The target is a DUF2262 domain-containing protein from Tautonia, possibly a single domain of it.

Target sequence: MSEHEAIDDPVLGRLRWDAVRGEWVFAFTVPSGKSVRVGITPEDSRLPLEHQGLTEIRDCVSWIVINEPSIRAFIADHMFEGWKSGWYDEEIDEVITKEGFQEAISMSGVSILEDRVATLYYNDAGLFGGHAIVLSVRGRGEHFIDEPQLWG

Starting nanobody, numbered sequentially along the chain: QVQLVESGGGLVQAGGSLRLSCAASRRTFDSPFMAWFRQAPGKEREFVAKIYKVGDRTTYGDSVKGRFTISRDNAEYLVYLQMDSLKPEDTAVYYCAAESVWSYGADVDELAYWGQGTQVTVSS

Backbone model:
Amino acid sequence: MSEHEAIDDPVLGRLRWDAVRGEWVFAFTVPSGKSVRVGITPEDSRLPLEHQGLTEIRDCVSWIVINEPSIRAFIADHMFEGWKSGWYDEEIDEVITKEGFQEAISMSGVSILEDRVATLYYNDAGLFGGHAIVLSVRGRGEHFIDEPQLWG
Amino acid sequence: QVQLVESGGGLVQAGGSLRLSCAASRRTFDSPFMAWFRQAPGKEREFVAKIYKVGDRTTYGDSVKGRFTISRDNAEYLVYLQMDSLKPEDTAVYYCAAESVWSYGADVDELAYWGQGTQVTVSS
């Protein structure tokens, strides 16, 4: 049996091997209704994913799905004032509230490199000139969110 | 708009070693991962190695595992492919590639950025 046959997981759904990226891939829907793709880098790509921490991955993904609105609020808490003071240009940009900032950004992808550490990628809706907003979520049971950063 | 530039290819005897370099722009280097692929004449493109920005985690294709090493230099925006114990089968054009933070999670079949390639020829 191929070590990369698709997997039907009762929590995560159908996972398939993305040979281009060397990742197991599936998608979930956040409360806003947007589909988000998740890439999982296995510890050993030659071994079945089922034996490489799948329970921890389910927990991590479930937590992210449930808490996605709170994660966007966390991003806004850390970045809105900096955006307003450093990036806003009244000749070009529309005035938005912190809540408007929060609603404009959207999760575009998740990368899971270790069973309990996920990197979240957010589309900045152009607010930062086309940068990605990136942060990590880690922990077991009690999840910790790192301060968001701009990449790109 | 130079994104990725490979260098270091050449002719080498079987059993020898070669190090490839990939120079990236700062924006391209700020990607979820960077990778090496190769393509021999008449063959499909083959994954060689990948290195993630977070944790410098690496993965390798089965045909090169144990012989090739990917690494990165964050200060100089470089990715390396150290190729040891080279075989004639390793003869190919080697391509540097990178995922985009914007395309990560997008429904696309190709990586966002590709270099022009560098030829590696391994003689028996």
């Amino acid at each position: 049996m191929s070590e990369h046959e698709a997997i039907d997981d009762p929590v995560l759904g159908r996972l398939r091997w993305d040979a281009v990226r060397g990742e197991w891939v599936f998608a979930f829907t956040v409360p806003s209704g947007k589909s988000v793709r998740v890439g999982i880098t296995p510890e050993d790509s030659r071994l079945p994913l089922e034996h490489q921490g799948l329970t921890e991955i389910r927990d991590c993904v479930s937590w992210i799905v449930i808490n996605e609105p709170s994660i966007r609020a966390f991003i806004a808490d850390h970045m809105f004032e900096g955006w307003k003071s450093g990036w806003y240009d009244e000749e070009i940009d529309e005035v938005i509230t912190k809540e408007g900032f929060q609603e404009a950004i959207s999760m575009s992808g998740v990368s899971i490199l270790e069973d309990r550490v996920a990197t979240l990628y957010y589309n900045d809706a152009g607010l930062f000139g086309g940068h990605a907003i990136v942060l990590s979520v880690r922990g077991r049971g009690e999840h910790f969110i790192d301060e968001p950063q701009l990449w790109g | 708009q130079v994104q990725l530039v490979e260098s270091g290819g050449g002719l080498v005897q079987a059993g020898g070693s070669l190090r490839l370099s990939c120079a990236a722009s700062r924006r391209t280097f700020d990607s979820p991962f960077m990778a090496w692929f190769r393509q021999a004449p008449g063959k499909e493109r083959e994954f060689v190695a990948k290195i993630y920005k977070v944790g410098d985690r690496t993965t390798y294709g089965d045909s090169v595992k144990g012989r090739f090493t990917i690494s990165r230099d964050n200060a100089e925006y470089l990715v390396y492919l150290q190729m040891d114990s080279l075989k004639p089968e390793d003869t190919a054009v080697y391509y540097c590639a990178a995922e985009s933070v914007w395309s990560y999670g997008a429904d696309v079949d190709e990586l966002a950025y590709w270099g022009q390639g560098t030829q590696v020829t391994v003689s028996s």

The structures and binding outcomes described here are all computed predictions, not measurements.

## Mutant 1

In the starting binder, our first parent sequence, Trp102 of CDR3 rests against target Gly130. Is replacing tryptophan 102 with threonine expected to increase affinity?

Prediction: Yes, an increase is expected. Thr102 meets target His131 instead, and binder Asp30 gains contact with target Gly152. A compact side chain may settle more easily against this target loop. This mutant becomes the parent sequence.

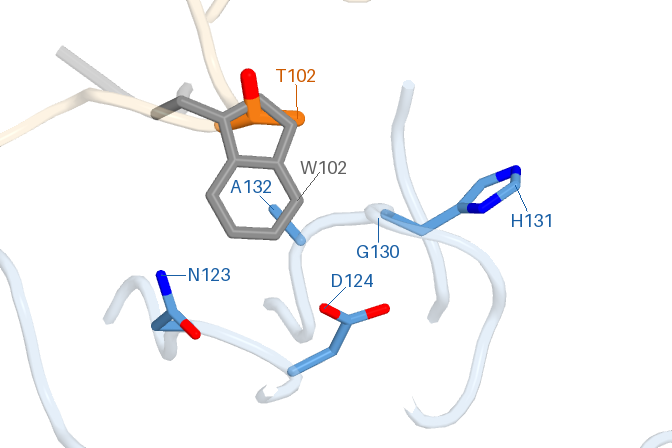
Tryptophan 102 (gray, old) to threonine (orange, new), near target Gly130 and His131 (blue). Each close-up shows one of several predicted models, with close polar atoms joined by dashes; the text follows the consensus of the predictions, so the two can differ.

## Mutant 2

Binder Leu111, in CDR3, lies against target Val20 and Arg21. Does changing leucine 111 to phenylalanine weaken or strengthen the modelled grip?

Prediction: It weakens it greatly. Phenylalanine touches the same two residues, so the contacts alone do not explain the loss. Perhaps a rigid ring fits less well than leucine's branched chain.

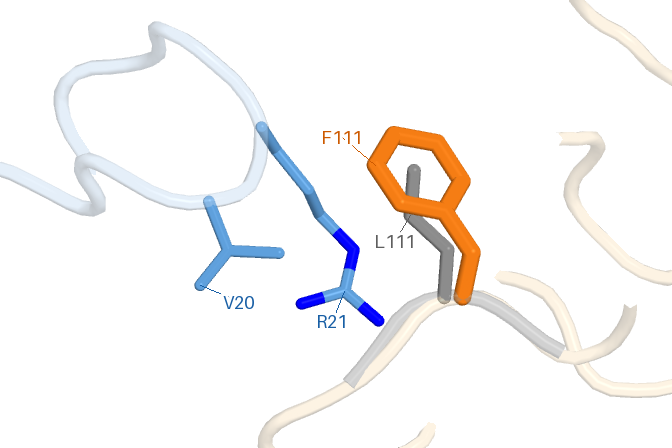
Leucine 111 to phenylalanine, beside target Val20 and Arg21.

## Mutant 3

Binder Lys50, in CDR2, hydrogen-bonds to the backbone of target Arg21. True or false: lysine 50 to leucine makes a weaker predicted binder.

Prediction: True, it becomes weaker. Leucine only grazes Arg21, and binder Asp30 loses its packing against target Gly152. The likely cost is the hydrogen bond, which a hydrocarbon side chain cannot donate.

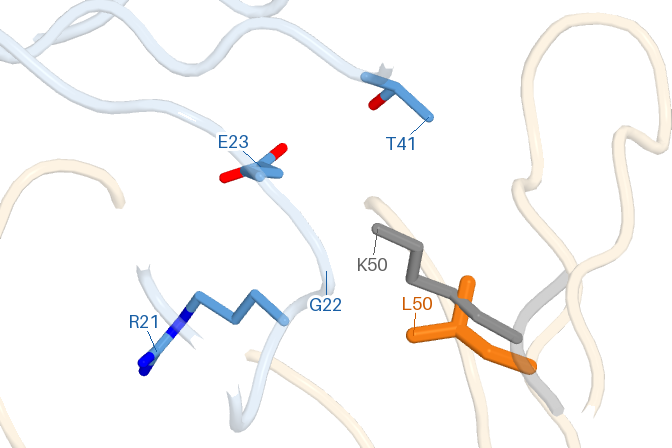
Lysine 50 to leucine, with target Arg21, Gly22 and Glu23.

## Mutant 4

Binder Thr102 sits against target His131. Should we expect threonine 102 to tyrosine to raise affinity?

Prediction: No; a decrease is expected. Tyrosine reaches target Gly130, His131 and Gly152, while binder Asp30 loses its own packing against Gly152. Both aromatics tried here trail threonine, suggesting that bulk is unhelpful even when it touches more of the target.

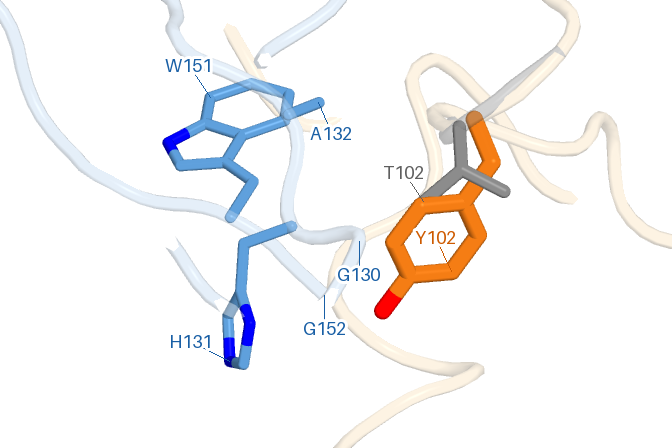
Threonine 102 to tyrosine, with target Gly130, His131 and Gly152.

## Mutant 5

Binder Tyr104, in CDR3, covers target Gly109, Ser111 and Tyr121 and makes a backbone hydrogen bond with target Ser108. Would tyrosine 104 to asparagine loosen or tighten the predicted hold?

Prediction: It loosens it sharply. Asparagine keeps just a glancing contact with Ser108. Its short amide probably cannot cover the surface that the ring occupied.

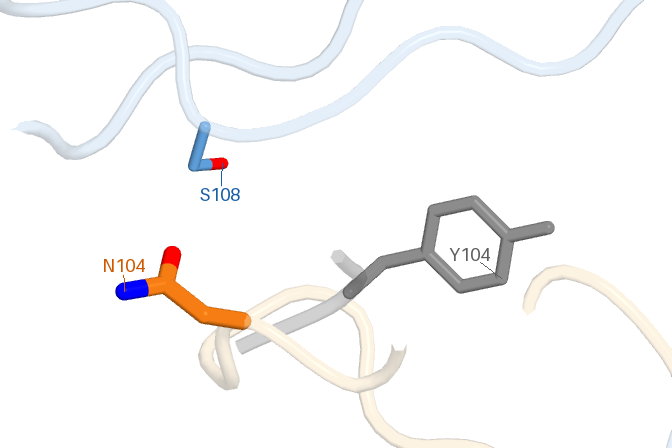
Tyrosine 104 to asparagine near target Ser108, with the parent laid onto the new pose.

## Mutant 6

Binder Tyr104 offers that same patch, around target Ser111 and Tyr121, both a ring and a hydroxyl. True or false: tyrosine 104 to serine weakens predicted binding.

Prediction: True, and by a wide margin. The mutant cannot be placed reliably on the target, so it has no contacts to interpret. Presumably a hydroxyl is no substitute without the ring's reach and surface.

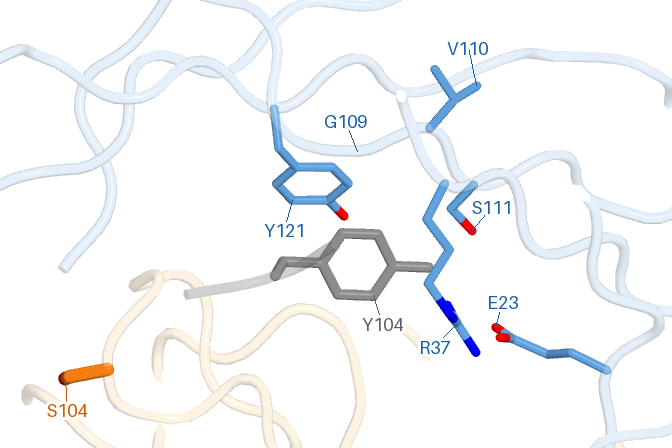
Tyrosine 104 to serine, laid onto the parent's pose near target Glu23, Ser111 and Tyr121.

## Mutant 7

Binder Leu111 presents a nonpolar surface to target Val20 and Arg21. Is leucine 111 to serine expected to improve affinity?

Prediction: No; a large decrease is expected, and no dependable binding arrangement emerges. Small, polar serine probably leaves the valine and the hydrocarbon stem of the arginine uncovered.

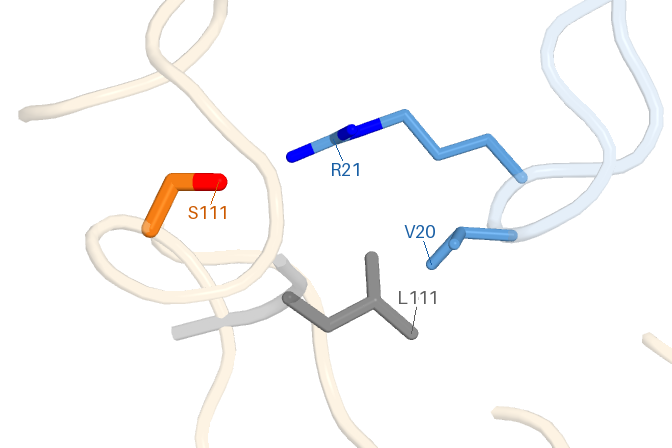
Leucine 111 to serine, laid onto the parent's pose at target Val20 and Arg21.

## Mutant 8

Consider again binder Leu111, against target Val20 and Arg21. Does leucine 111 to glutamine weaken or strengthen the computed grip?

Prediction: It weakens it severely, again leaving the binder's placement uncertain. Glutamine is near leucine in size but polar. Together with phenylalanine and serine, it suggests that both shape and hydrophobicity matter here.

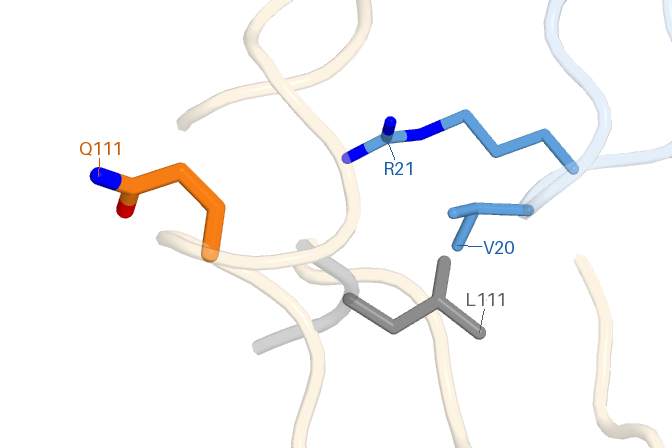
Leucine 111 to glutamine, laid onto the parent's pose at target Val20 and Arg21.

## Mutant 9

Binder Tyr104 still lies over target Gly109, Ser111 and Tyr121. True or false: tyrosine 104 to arginine gives a weaker predicted binder.

Prediction: True, though the loss is smaller than with asparagine or serine. Arginine keeps contact with Tyr121, hydrogen-bonds to Ser111 and forms a salt bridge with target Glu23, but it also approaches the positive target Arg21. Elsewhere, binder Glu99 gains packing against Arg21, and binder Thr102 leaves target His131. Length may partly replace the ring, with charge repulsion offsetting the new bonds.

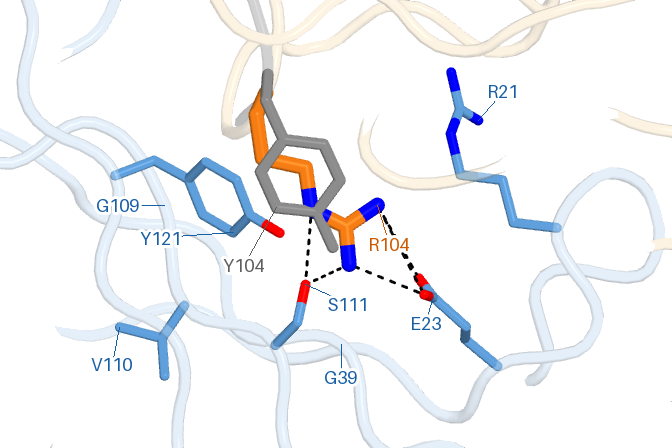
Tyrosine 104 to arginine, among target Arg21, Glu23, Ser111 and Tyr121.

## Mutant 10

Binder Val101, in CDR3, nestles among target Tyr121, Ala132 and Trp151. Is valine 101 to tryptophan expected to increase affinity?

Prediction: No; a steep drop is expected, with no trustworthy model of the complex. This hydrophobic site probably has room for valine but not for a double ring.

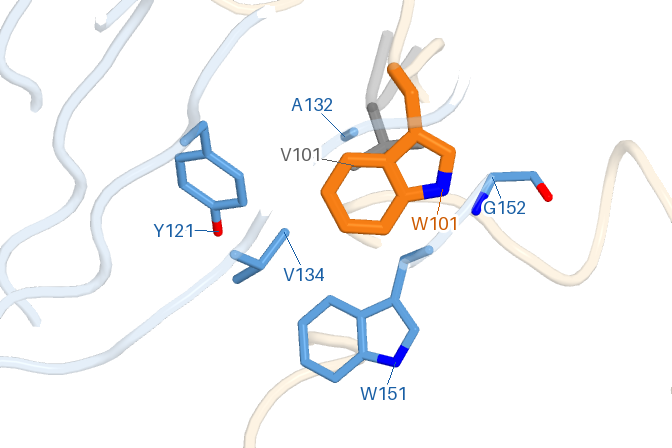
Valine 101 to tryptophan, with target Tyr121, Ala132 and Trp151.

## Mutant 11

Binder Arg57, in CDR2, leans on target Leu113 and forms a salt bridge with target Asp115. Will arginine 57 to tyrosine weaken or strengthen the predicted grip?

Prediction: It strengthens it. The salt bridge goes, but the ring lies across target Thr41, Leu113 and Glu114. Broader packing plausibly outweighs an ion pair that must compete with water. This replacement joins Thr102 in the parent sequence.

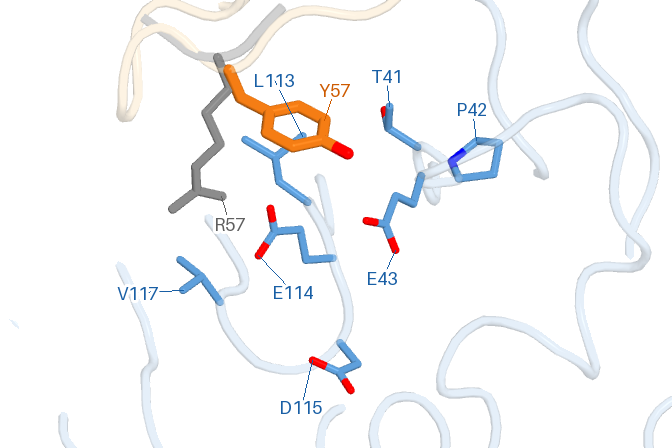
Arginine 57 to tyrosine, with target Thr41, Leu113, Glu114 and Asp115.

## Mutant 12

Binder Val108, in CDR3, makes a backbone hydrogen bond with target Arg21. True or false: valine 108 to tryptophan weakens modelled binding.

Prediction: True, it becomes weaker. The hydrogen bond survives and the ring adds contact with target Arg37, so the contacts give no clear reason. The extra bulk may strain the binder's loop.

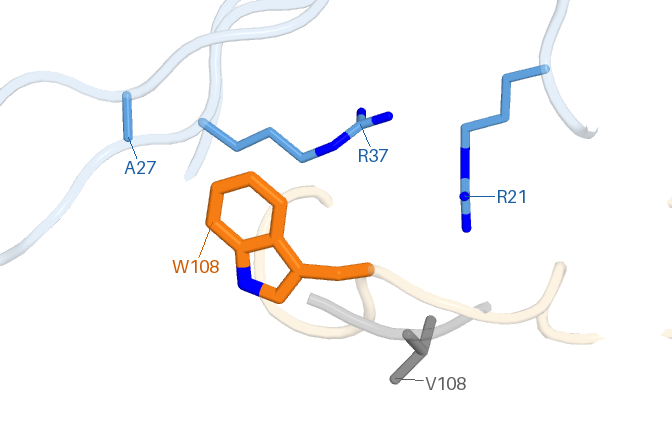
Valine 108 to tryptophan, near target Arg21 and Arg37.

## Mutant 13

Binder Tyr57 spans target Thr41, Leu113 and Glu114. Is tyrosine 57 to glycine expected to raise affinity?

Prediction: No; a decrease is expected. Glycine merely brushes Leu113. This suggests that tyrosine's earlier gain comes from the ring itself, beyond simply removing arginine.

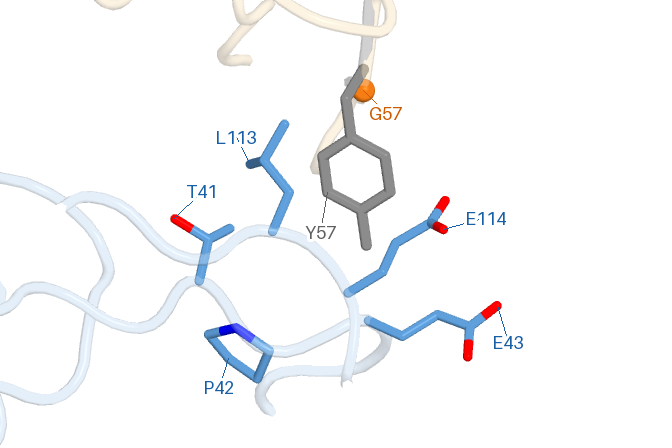
Tyrosine 57 to glycine, with target Thr41, Leu113 and Glu114.

## Mutant 14

Binder Asp30, in CDR1, touches target Trp151 and Gly152 and hydrogen-bonds to the latter's backbone. Does aspartate 30 to tyrosine loosen or tighten the computed hold?

Prediction: It loosens it greatly, and no convincing docked position is found. A large ring may crowd the end of the target chain and forfeit the short side chain's hydrogen bond.

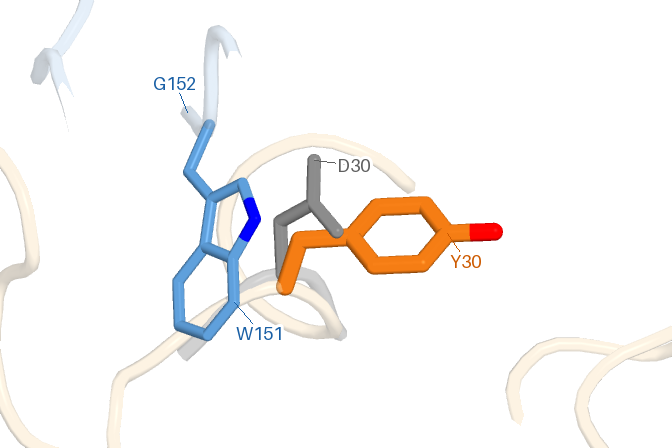
Aspartate 30 to tyrosine, beside target Trp151 and Gly152.

## Mutant 15

In the current parent, binder Tyr104 hydrogen-bonds to target Glu23, alongside its backbone bond with Ser108 and its packing on Gly109, Ser111 and Tyr121. True or false: tyrosine 104 to tryptophan makes a weaker predicted binder.

Prediction: True, much weaker. Tryptophan keeps all these contacts except the bond to Glu23. Across the replacements tried here, the site seems to favor tyrosine's combination of a single ring and a far-reaching hydrogen-bond donor.

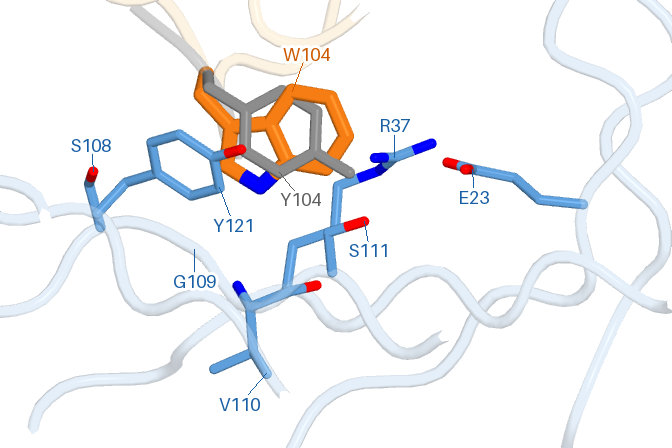
Tyrosine 104 to tryptophan, with target Glu23, Ser108, Ser111 and Tyr121.

## Mutant 16

Binder Asp107, in CDR3, has no consistent contact with the target in this parent. Is aspartate 107 to serine expected to increase affinity?

Prediction: Yes, an increase is expected. Ser107 makes a backbone hydrogen bond with target Arg21. Binder Tyr104 gains packing against target Glu23 while giving up its Gly109 contact and Ser108 bond. A small, neutral residue may let the loop reseat itself. The parent sequence takes on this replacement.

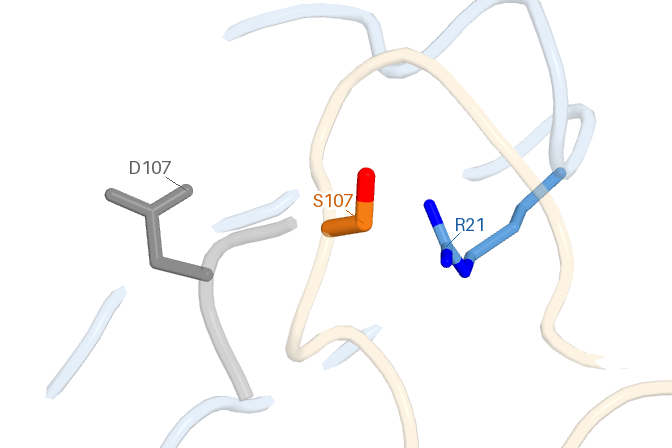
Aspartate 107 to serine near target Arg21, with the earlier binder laid onto the new pose.

## Mutant 17

With Ser107 next door, binder Val108 only skims target Asp18, Val20 and Arg21. In this setting, does valine 108 to tryptophan weaken or strengthen the predicted grip?

Prediction: It weakens it, this time greatly. Tryptophan reaches target Val25 and Arg37. Binder Tyr104 returns to target Ser108 and Gly109, losing both its hydrogen bond and its packing with Glu23. The bulky ring appears to undo the loop arrangement gained with Ser107.

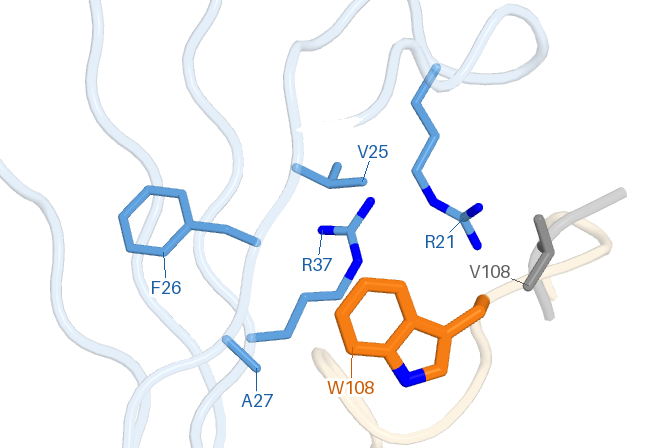
Valine 108 to tryptophan, with target Arg21, Val25 and Arg37.

## Mutant 18

Binder Val54, in CDR2, rests on target Thr119 and Trp151. True or false: valine 54 to alanine weakens computed binding.

Prediction: True, it becomes weaker. Alanine makes only faint contact with those residues and target Leu113, although binder Asp30 gains packing against target Gly152. Valine's two methyl groups probably fill space that alanine leaves empty.

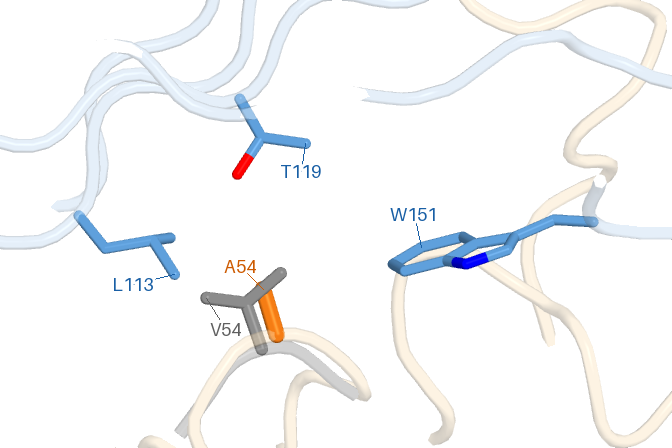
Valine 54 to alanine, with target Leu113, Thr119 and Trp151.

## What the predictions favor

The best design carries three replacements: tryptophan 102 to threonine, arginine 57 to tyrosine and aspartate 107 to serine. It is predicted to bind far better than the starting nanobody, although its modelled interface is only moderately certain.

Final sequence: QVQLVESGGGLVQAGGSLRLSCAASRRTFDSPFMAWFRQAPGKEREFVAKIYKVGDYTTYGDSVKGRFTISRDNAEYLVYLQMDSLKPEDTAVYYCAAESVTSYGASVDELAYWGQGTQVTVSS

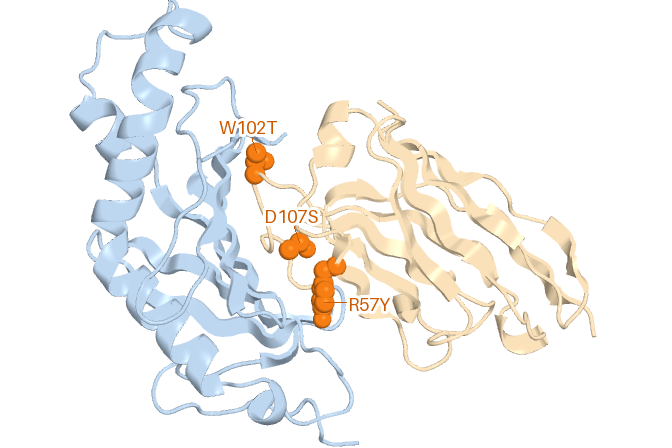
The final complex, with the target pale blue, the binder pale orange and the changed side chains as orange spheres.

The predictions favor a binder that surrounds target Arg21, with a salt bridge from Glu99, hydrogen bonds involving backbone atoms from Lys50, Ser107 and Glu110, and packing from Phe33 and Leu111. Of those, positions 33, 99 and 110 were never varied.

On the target's strands, they favor modest hydrophobic side chains: binder Val101 among Tyr121, Ala132 and Trp151, and binder Val54 against Thr119 and Trp151. Tyrosine suits binder position 104, where it bonds to target Glu23 and Ser111, and position 57, where it covers target Leu113 and Glu114. Short polar residues suit binder positions 30, 102 and 107.

They argue against large aromatics at binder positions 30, 101, 102 and 108, against shrinking 54 or 57, and against a nonpolar residue at 50. Tyr104 and Leu111 are best left alone, since every replacement tried at either lowers predicted binding.